Changing an antibody Fv at its interface with holo-[acyl-carrier-protein] synthase

The target was holo-[acyl-carrier-protein] synthase: MNPVGLGFDLVDLERFRLLYGDSDPDTLCRVFTPHELEVTAAGADRWHRLAARWAVKEAVLKVLGGMQDGMSWTDIELRTAPDGSPSVKLHRGASAKAQSLGITSWLVSISHTDNTVGAVTIGAST

The starting binder was an antibody Fv: VH: QITLKESGPTLVKPTQTLTLTCTFSGFSLSTGGRGISWIRQPPGKALEWLALIWGLGFKYNNPSLKSRLTVTKDTSKNQVVLTMTNMDPVDTATYYCARRDENYSFDYWGQGTLVTVSS VL: DIQMTQSPSSLSTSVGDRVTITCRASQGIEGWLAWYQQKPGKAPKLLIYEANKLQSGVASRFSGSGSGTDFTFTISSLQPEDVATYFCQQADWSLSTFGQGTKLEIK

A model of the two together, with the target as the first chain:
């Protein structure tokens, strides 16, 4: 496994809630996949879980060299295993960009405080 | 036991609007993470995805048919409805509804209904 | 749109033979690929999801491999009941495209 790039992002939870807390579904769909929205729609800490997904998207985007034509935020999807472990799934333009960079796998770690969510990602080649 | 079934007319005249209903059981869209898609297959040809609706109501249509397609749901009845306007003989196909699983594959399919478009 | 190209378009082989069908995506799709079996007059049946994961209740002679743009579907030992058309699918949270299909027959 050879690292190709590393991305890191911090999200202020209070600010995230102010920006997206009253957003209509169409606005949220420009950032989050339907799966991300549906699996976070119920339960406590919804905004922590959405903020974590945002932090991961930003961190991955830094590895990919920023937003480019043909890419969108929904191309970068966070999945969570039953044991809570995170994984990154890419789609469409983001997947194509990662492939062009030789990235075949992603490592991701997420941590939070009461007020902050952080995400680190590594895009790696085999 | 998960099942899906398509219902609606089997013969439609050119320019008419097709309305198909998918009735499903053994799961609910309200649990999140899954959707219902419509897929068609002209006789002897490849499958063509038409439309998708997720449990929270997010909708997606095939871009080449976008203005002709409307997909809606009634979660209380476990139904999804496809409306397709301005039918043409080239739209003759078997129409399926299928469940889109969390991995985005289609894990359960209805039996399909053949719709013939002919004057 | 992502184009999915299957090869071969048709295949005729003997019971017990190993069967290989390929699918190529026009751009990288990671492991977002599924394989389906469709018998005449029937709906497709999901066999493989996420490129290499076997759907519950599907015989272990079916397998899938690949990532990115090049994917392979394999039947390790062809059985008479495996006569069907096989399709690959680019799996996505909205749009989805299918390969043209591979018609499998027994000699």
């Amino acid at each position: 496994m050879n690292p190709v790039g590393l991305g890191f992002d911090l999200v202020d939870l209070e600010r995230f809630r102010l920006l997206y807390g009253d957003s209509d579904p169409d606005t949220l769909c420009r950032v989050f996949t339907p799966h991300e929205l549906e699996v976070t729609a119920a339960g406590a800490d919804r905004w922590h879980r959405l903020a974590a997904r945002w932090a991961v998207k930003e961190a991955v985007l830094k590895v990919l060299g920023g937003m480019q034509d043909g890419m969108s935020w929904t191309d970068i999807e966070l999945r969570t295993a039953p044991d809570g472990s995170p994984s990154v799934k890419l789609h469409r333009g983001a997947s194509a960009k990662a492939q062009s960079l030789g990235i075949t796998s992603w490592l991701v770690s997420i941590s939070h405080t009461d007020n902050t969510v952080g995400a680190v990602t590594i895009g790696a080649s085999t | 036991q998960i099942t899906l079934k398509e219902s609606g007319p089997t013969l439609v005249k050119p320019t008419q609007t097709l309305t198909l209903t998918c009735t499903f059981s053994g799961f609910s869209l309200s649990t999140g993470g899954r959707g219902i898609s419509w897929i068609r297959q002209p006789p002897g040809k490849a499958l063509e995805w038409l439309a998708l609706i997720w449990g929270l109501g997010f909708k997606y249509n095939n871009p080449s048919l976008k203005s002709r397609l409307t997909v809606t749901k009634d979660t209380s009845k476990n139904q999804v409805v496809l409306t397709m306007t301005n039918m043409d003989p080239v739209d003759t196909a078997t129409y399926y509804c299928a469940r889109r699983d969390e991995n985005y594959s289609f894990d359960y399919w209805g039996q399909g209904t053949l719709v013939t478009v002919s004057s | 749109d992502i184009q999915m190209t299957q090869s071969p378009s048709s295949l005729s082989t003997s019971v017990g033979d190993r069967v290989t069908i390929t699918c190529r995506a026009s751009q990288g799709i990671e492991g977002w690929l599924a394989w389906y079996q469709q018998k005449p007059g029937k709906a497709p049946k999901l066999l493989i999801y996420e490129a290499n994961k076997l759907q519950s209740g599907v015989a272990s002679r079916f397998s899938g491999s690949g990532s990115g743009t090049d994917f392979t579907f394999t039947i390790s030992s062809l059985q008479p009941e495996d006569v069907a058309t096989y399709f690959c699918q680019q799996a996505d949270w909205s749009l989805s495209t299918f390969g043209q299909g591979t018609k499998l027959e027994i000699k």

Binder residues carry H: or L: for the heavy or light chain, and target residues have no prefix. Numbering is sequential along each chain, without an antibody scheme. Every structure and binding outcome here came from computation, not experiment.

The site combined helix, strand and loop. CDR-H2 lay against a target helix, with aromatic side chains gathered around Pro34, while backbone groups from CDR-H1 and CDR-H2 hydrogen bonded to Glu38. CDR-H3 reached His35 and the strand bearing Glu77 and Arg79. The light chain covered the stretch from Lys89 to Ser95, with L:Trp32 and L:Trp93 both resting against His91.

1. The first design carried L:D92T in CDR-L3, where L:Asp92 formed a salt bridge with Arg92. Its predicted affinity came out far behind that of the starting design. The threonine only grazed His91, and the hydrogen bond from H:Glu102 to His35 also disappeared. A neutral side chain cannot balance an arginine's charge, so the missing salt bridge was the likely main cost.

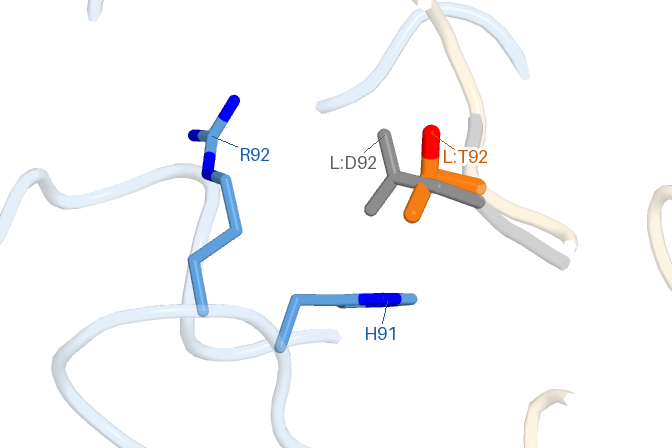
L:D92T near His91 and Arg92, with the old side chain gray, the new one orange and target residues blue, as in all the close-ups. Only one of the repeated predictions is pictured each time, with dashes for its possible hydrogen bonds; some don't hold up in repeat predictions, and the text doesn't count them.

2. H:Y104H changed a CDR-H3 tyrosine that packed against His35, Glu77, Arg79 and His91 and hydrogen bonded to Glu77 and Arg79. The computed verdict was that it destabilized binding. Histidine kept only the His35 packing and the Glu77 bond, and H:Glu102 lost its bond to His35. Arg79 found new partners in H:Asn103 and L:Glu50, and H:Trp54 reached His35, but these gains apparently did not make up for the smaller ring's shorter reach.

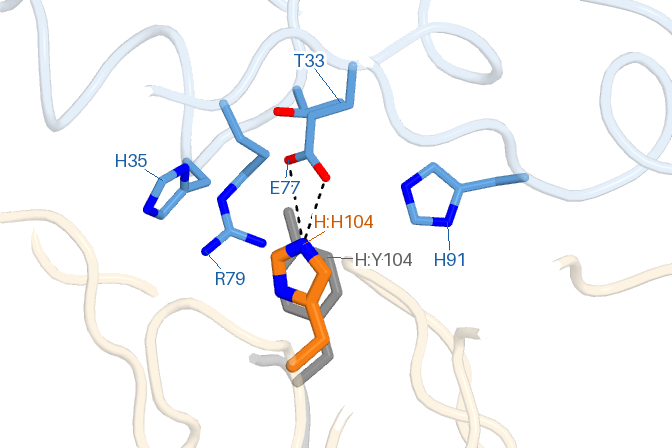
H:Y104H with Thr33, His35, Glu77, Arg79 and His91.

3. H:E102Q replaced the CDR-H3 glutamate that lay against His35, hydrogen bonded to it, and used its backbone to bond to Arg79. The prediction placed this design below the best design so far, still the starting one. Glutamine preserved the packing and the backbone bond but not the bond to His35. Since the two side chains are nearly the same size, the carboxylate itself probably suited that histidine better.

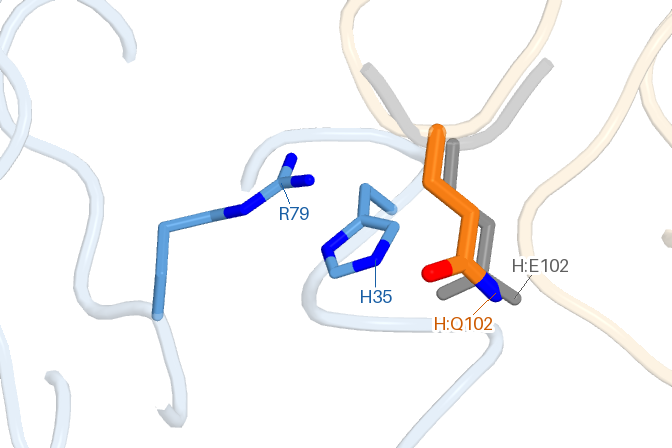
H:E102Q beside His35 and Arg79.

4. L:S94G removed the side chain of a CDR-L3 serine that hydrogen bonded to Arg92. With this change, the binder was predicted to grip the target about as well as before, and serine stayed. Glycine made only glancing contact with Arg92. The serine's bond seemed to be worth little, perhaps because L:Asp92 already gave that arginine a charged partner.

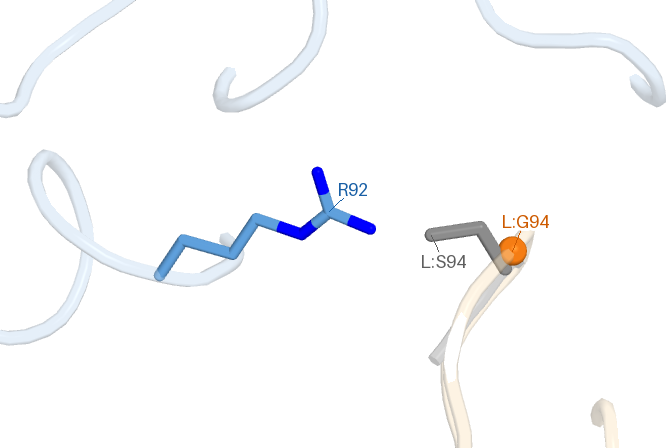
L:S94G beside Arg92.

5. H:Y60H altered a CDR-H2 tyrosine that rested on Pro34. Here the call was that predicted binding went down. Histidine scarcely reached the proline, and two hydrogen bonds were lost elsewhere, from H:Glu102 to His35 and from L:Ser94 to Arg92. Proline packs well against broad aromatic faces, and the smaller, more polar ring may have loosened the fit both here and nearby.

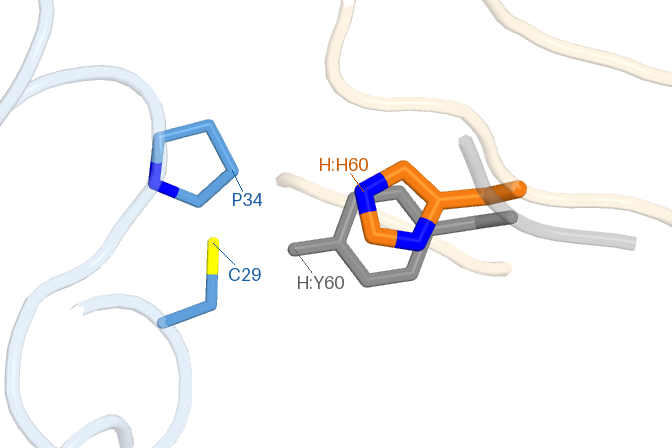
H:Y60H with Cys29 and Pro34.

6. H:F58Y added a hydroxyl to the CDR-H2 ring that contacted Pro25, Cys29, Pro34 and Leu37. Modelled binding remained comparable, and the change was not carried forward. Tyrosine held on to Cys29, Pro34 and Leu37 and traded Pro25 for Glu38, while H:Trp54 lost its packing against Glu38. Either ring appeared able to cover this largely nonpolar patch.

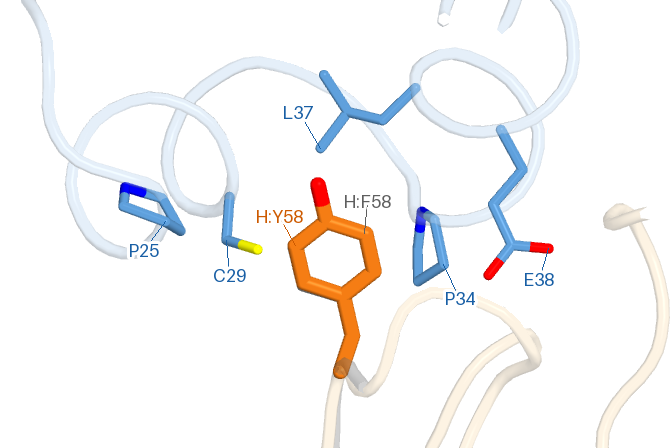
H:F58Y among Pro25, Cys29, Pro34, Leu37 and Glu38.

7. L:D92Y put an aromatic ring in place of the CDR-L3 aspartate paired with Arg92. Set against the best design so far, its predicted affinity fell far behind. The complex could not be modelled reliably, so the tyrosine's contacts were unknown. Bulk may have contributed, but the much smaller threonine had also fared badly, which pointed to loss of the negative charge as the shared cause.

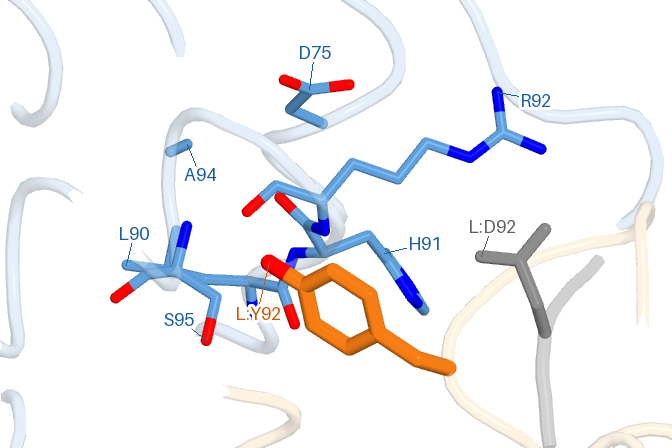
L:D92Y laid onto the earlier design's pose, with Asp75, Leu90, His91, Arg92, Ala94 and Ser95.

8. L:E30L changed a CDR-L1 glutamate that packed against Leu90 and hydrogen bonded to its backbone. The change was predicted to be strongly destabilizing for binding. No trustworthy placement on the target emerged, leaving no new contacts to read. A leucine side chain cannot hydrogen bond, so a plausible inference was that this spot needed a polar partner for the target's main chain more than extra hydrophobic surface.

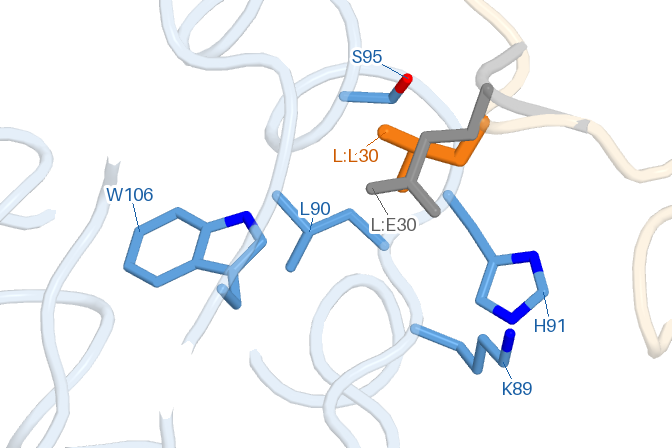
L:E30L laid onto the earlier design's pose, with Lys89, Leu90, His91, Ser95 and Trp106.

9. L:G31S gave a small side chain to a CDR-L1 glycine that had no consistent contact with the target. The calculation placed it level with the best design so far, and glycine stayed. Serine found no lasting contact either. The loop presumably had room for it but offered its hydroxyl nothing on the target to reach.

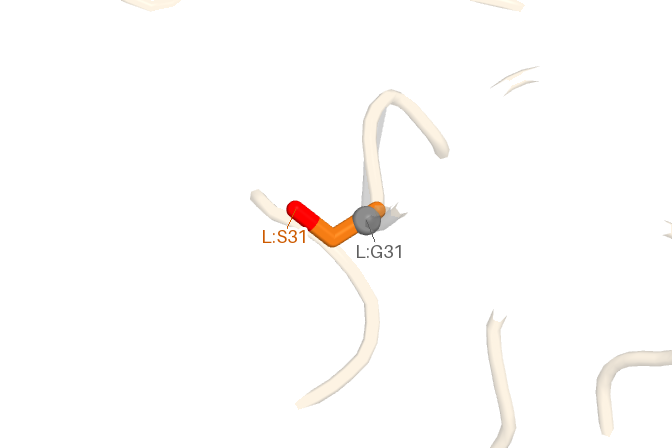
L:G31S, with no target residue close enough to be drawn.

10. H:G55S changed a CDR-H2 glycine whose backbone hydrogen bonded to Glu38. With serine there, the binder was expected to grip the target less well. Serine kept the backbone bond and added a side-chain bond to Glu38, while L:Gly28 lost its backbone bond to Ser95. The local contacts did not explain the decline. Glycine may have allowed a loop shape that serine strained.

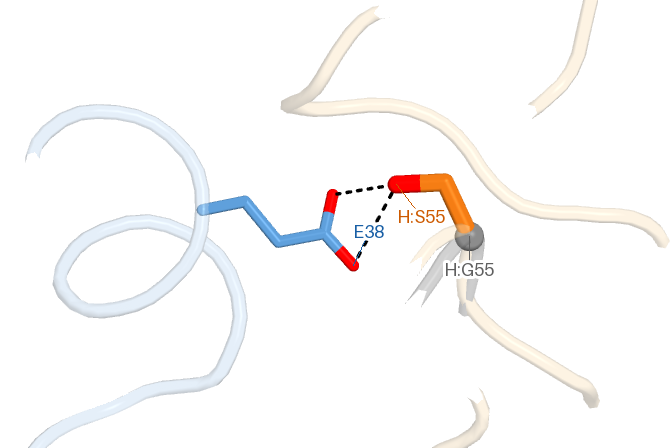
H:G55S beside Glu38.

11. H:W54Y exchanged the CDR-H2 tryptophan lying against Pro34 and Glu38 for tyrosine. The call was that predicted binding went up, and this became the best design so far and the basis for further changes. Tyrosine touched the same two residues, while H:Tyr104 gave up its packing against His35 and Glu77 but kept its hydrogen bonds. The contacts offered no clear reason for the gain, though the smaller ring may have fitted the helix more comfortably.

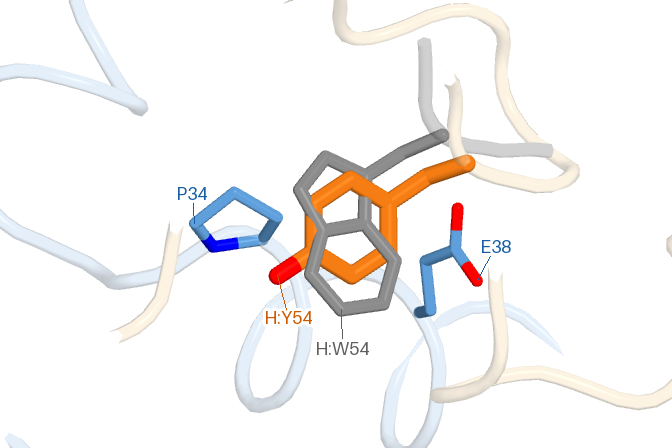
H:W54Y with Pro34 and Glu38.

12. H:Y104F removed the hydroxyl from the CDR-H3 tyrosine, which now hydrogen bonded to Glu77 and Arg79 and packed against His91. Modelled binding deteriorated sharply. Phenylalanine lay against Arg79 and His91 but made neither bond. Among several shifts elsewhere, L:Glu30 traded its bond to the Leu90 backbone for one to Ser95. The likeliest cost was leaving two charged target side chains without the hydroxyl, which can both donate and accept hydrogen bonds.

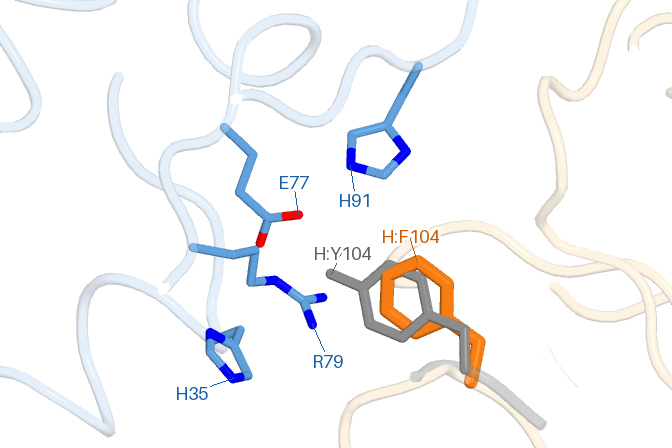
H:Y104F with His35, Glu77, Arg79 and His91.

13. L:Q27T shortened a CDR-L1 glutamine that, in the best design so far, hydrogen bonded to the backbone of Arg92. Predicted affinity came out even, and glutamine stayed. Threonine lost the bond and only brushed Ala96, while H:Phe58 shifted a contact from Glu38 to Pro25. A bond from a long, flexible side chain may have repaid little more than the cost of holding it still.

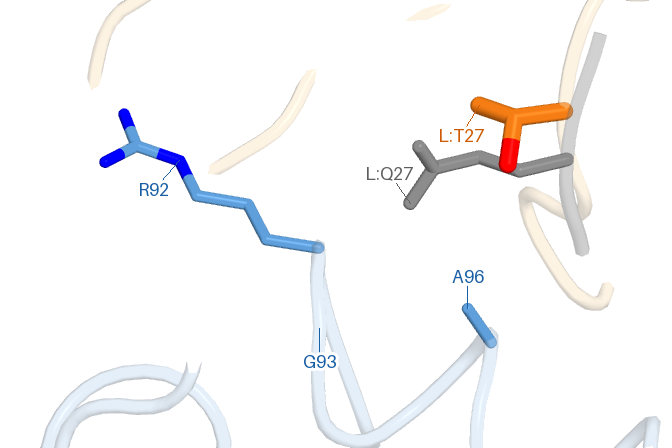
L:Q27T near Arg92, Gly93 and Ala96.

14. H:Y104I put a branched aliphatic residue in place of the CDR-H3 tyrosine that bridged Glu77 and Arg79 and touched His91. The computed verdict was a large loss of binding. The binder's position was too uncertain to assign contacts. Across the replacements here, hydrogen bonding seemed to matter most: histidine, which kept the Glu77 bond, had cost its parent design less than either nonpolar residue cost theirs.

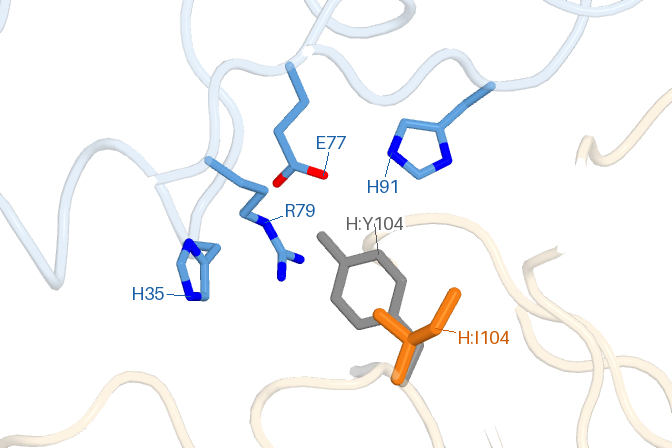
H:Y104I laid onto the earlier design's pose, with His35, Glu77, Arg79 and His91.

15. L:L95R introduced a positive charge at a CDR-L3 leucine that only skimmed Arg92. The prediction placed it above the best design so far, and it was carried forward alongside H:W54Y. The new arginine likewise made only marginal contact with Arg92. Elsewhere, H:Phe58 stopped packing against Glu38, and H:Glu102 against His35, although that pair's hydrogen bond survived. These contacts did not account for the gain, and an effect on loop shape or longer-range electrostatics remained only a guess.

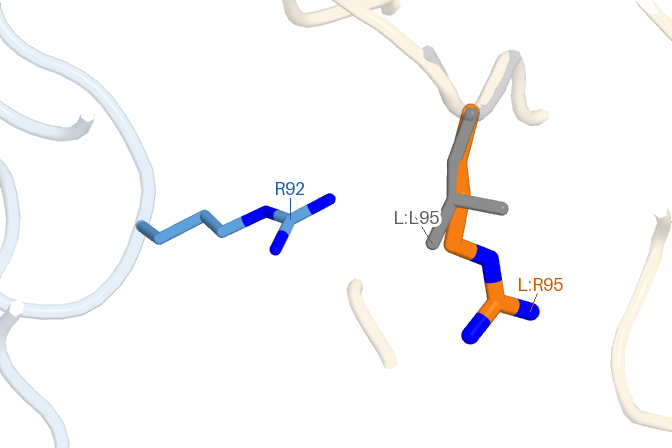
L:L95R near Arg92.

16. L:G28N changed a CDR-L1 glycine whose backbone now hydrogen bonded to Ser95 and Gln99 on a target helix. With asparagine, the binder's predicted grip was weaker. The Ser95 bond remained, but the Gln99 bond gave way to packing. Neighbouring L:Gln27 and L:Glu30 lost their bonds to the target backbone, while H:Glu102 regained packing against His35. The added side chain probably disturbed the close approach of CDR-L1.

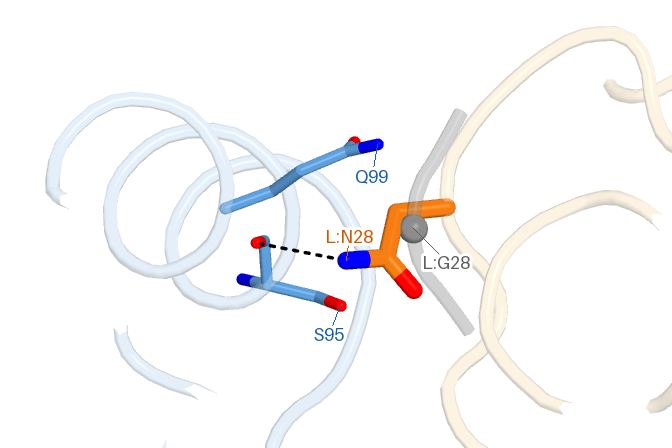
L:G28N with Ser95 and Gln99.

17. H:E102Y replaced the CDR-H3 glutamate that bonded to His35 through its side chain and to Arg79 through its backbone. The call was that predicted binding dropped steeply. Tyrosine kept the backbone bond but merely packed against His35, and H:Tyr104 gained packing with His35, Glu77 and Arg79. As with glutamine, losing the carboxylate's bond to His35 was the likely cause, perhaps made worse by the bulk of the ring.

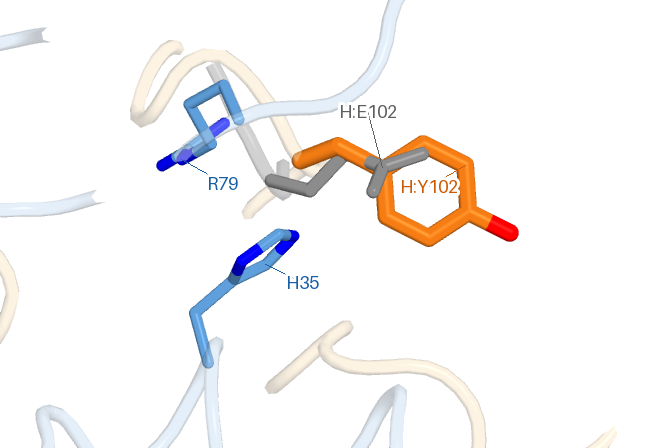
H:E102Y beside His35 and Arg79.

The best design overall combined H:W54Y and L:L95R: VH: QITLKESGPTLVKPTQTLTLTCTFSGFSLSTGGRGISWIRQPPGKALEWLALIYGLGFKYNNPSLKSRLTVTKDTSKNQVVLTMTNMDPVDTATYYCARRDENYSFDYWGQGTLVTVSS VL: DIQMTQSPSSLSTSVGDRVTITCRASQGIEGWLAWYQQKPGKAPKLLIYEANKLQSGVASRFSGSGSGTDFTFTISSLQPEDVATYFCQQADWSRSTFGQGTKLEIK

Its interface was modelled with confidence, and it was predicted to bind far better than the starting design.

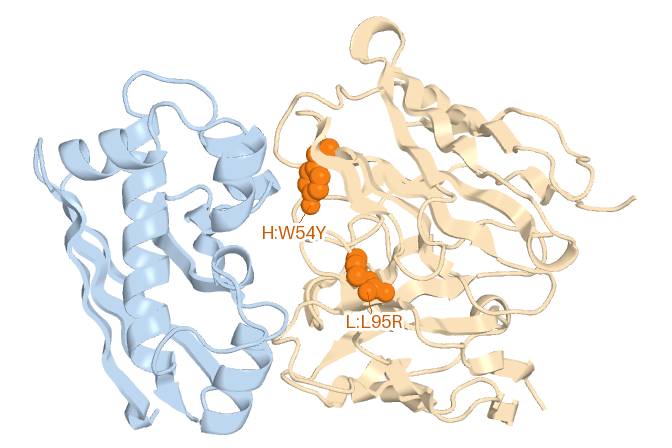
The whole final complex, with the target pale blue, the binder pale orange and the side chains changed by H:W54Y and L:L95R as orange spheres.

Against this target, the predictions favored a few specific polar partners: aspartate at L:92 for Arg92, glutamate at H:102 for His35, tyrosine at H:104 for Glu77 and Arg79, and glutamate at L:30 for the Leu90 backbone. Every replacement tried at these positions lowered predicted binding, even conservative ones, although the case for L:Glu30 rested on one design with an uncertain structure.

Around Pro34, they favored aromatic rings: tyrosine over tryptophan at H:54, tyrosine over histidine at H:60, and either phenylalanine or tyrosine at H:58. They also preferred arginine to leucine at L:95, for no evident structural reason. L:Trp32 and L:Trp93 supplied broad packing but were never varied, while the changes tried at L:27, L:31 and L:94 made little difference.

The predictions argued against removing those acidic groups or the H:Tyr104 hydroxyl, and against adding side chains at H:Gly55 and L:Gly28, where the binder's backbone met the target directly. They rewarded keeping these particular pairings more reliably than adding new contacts.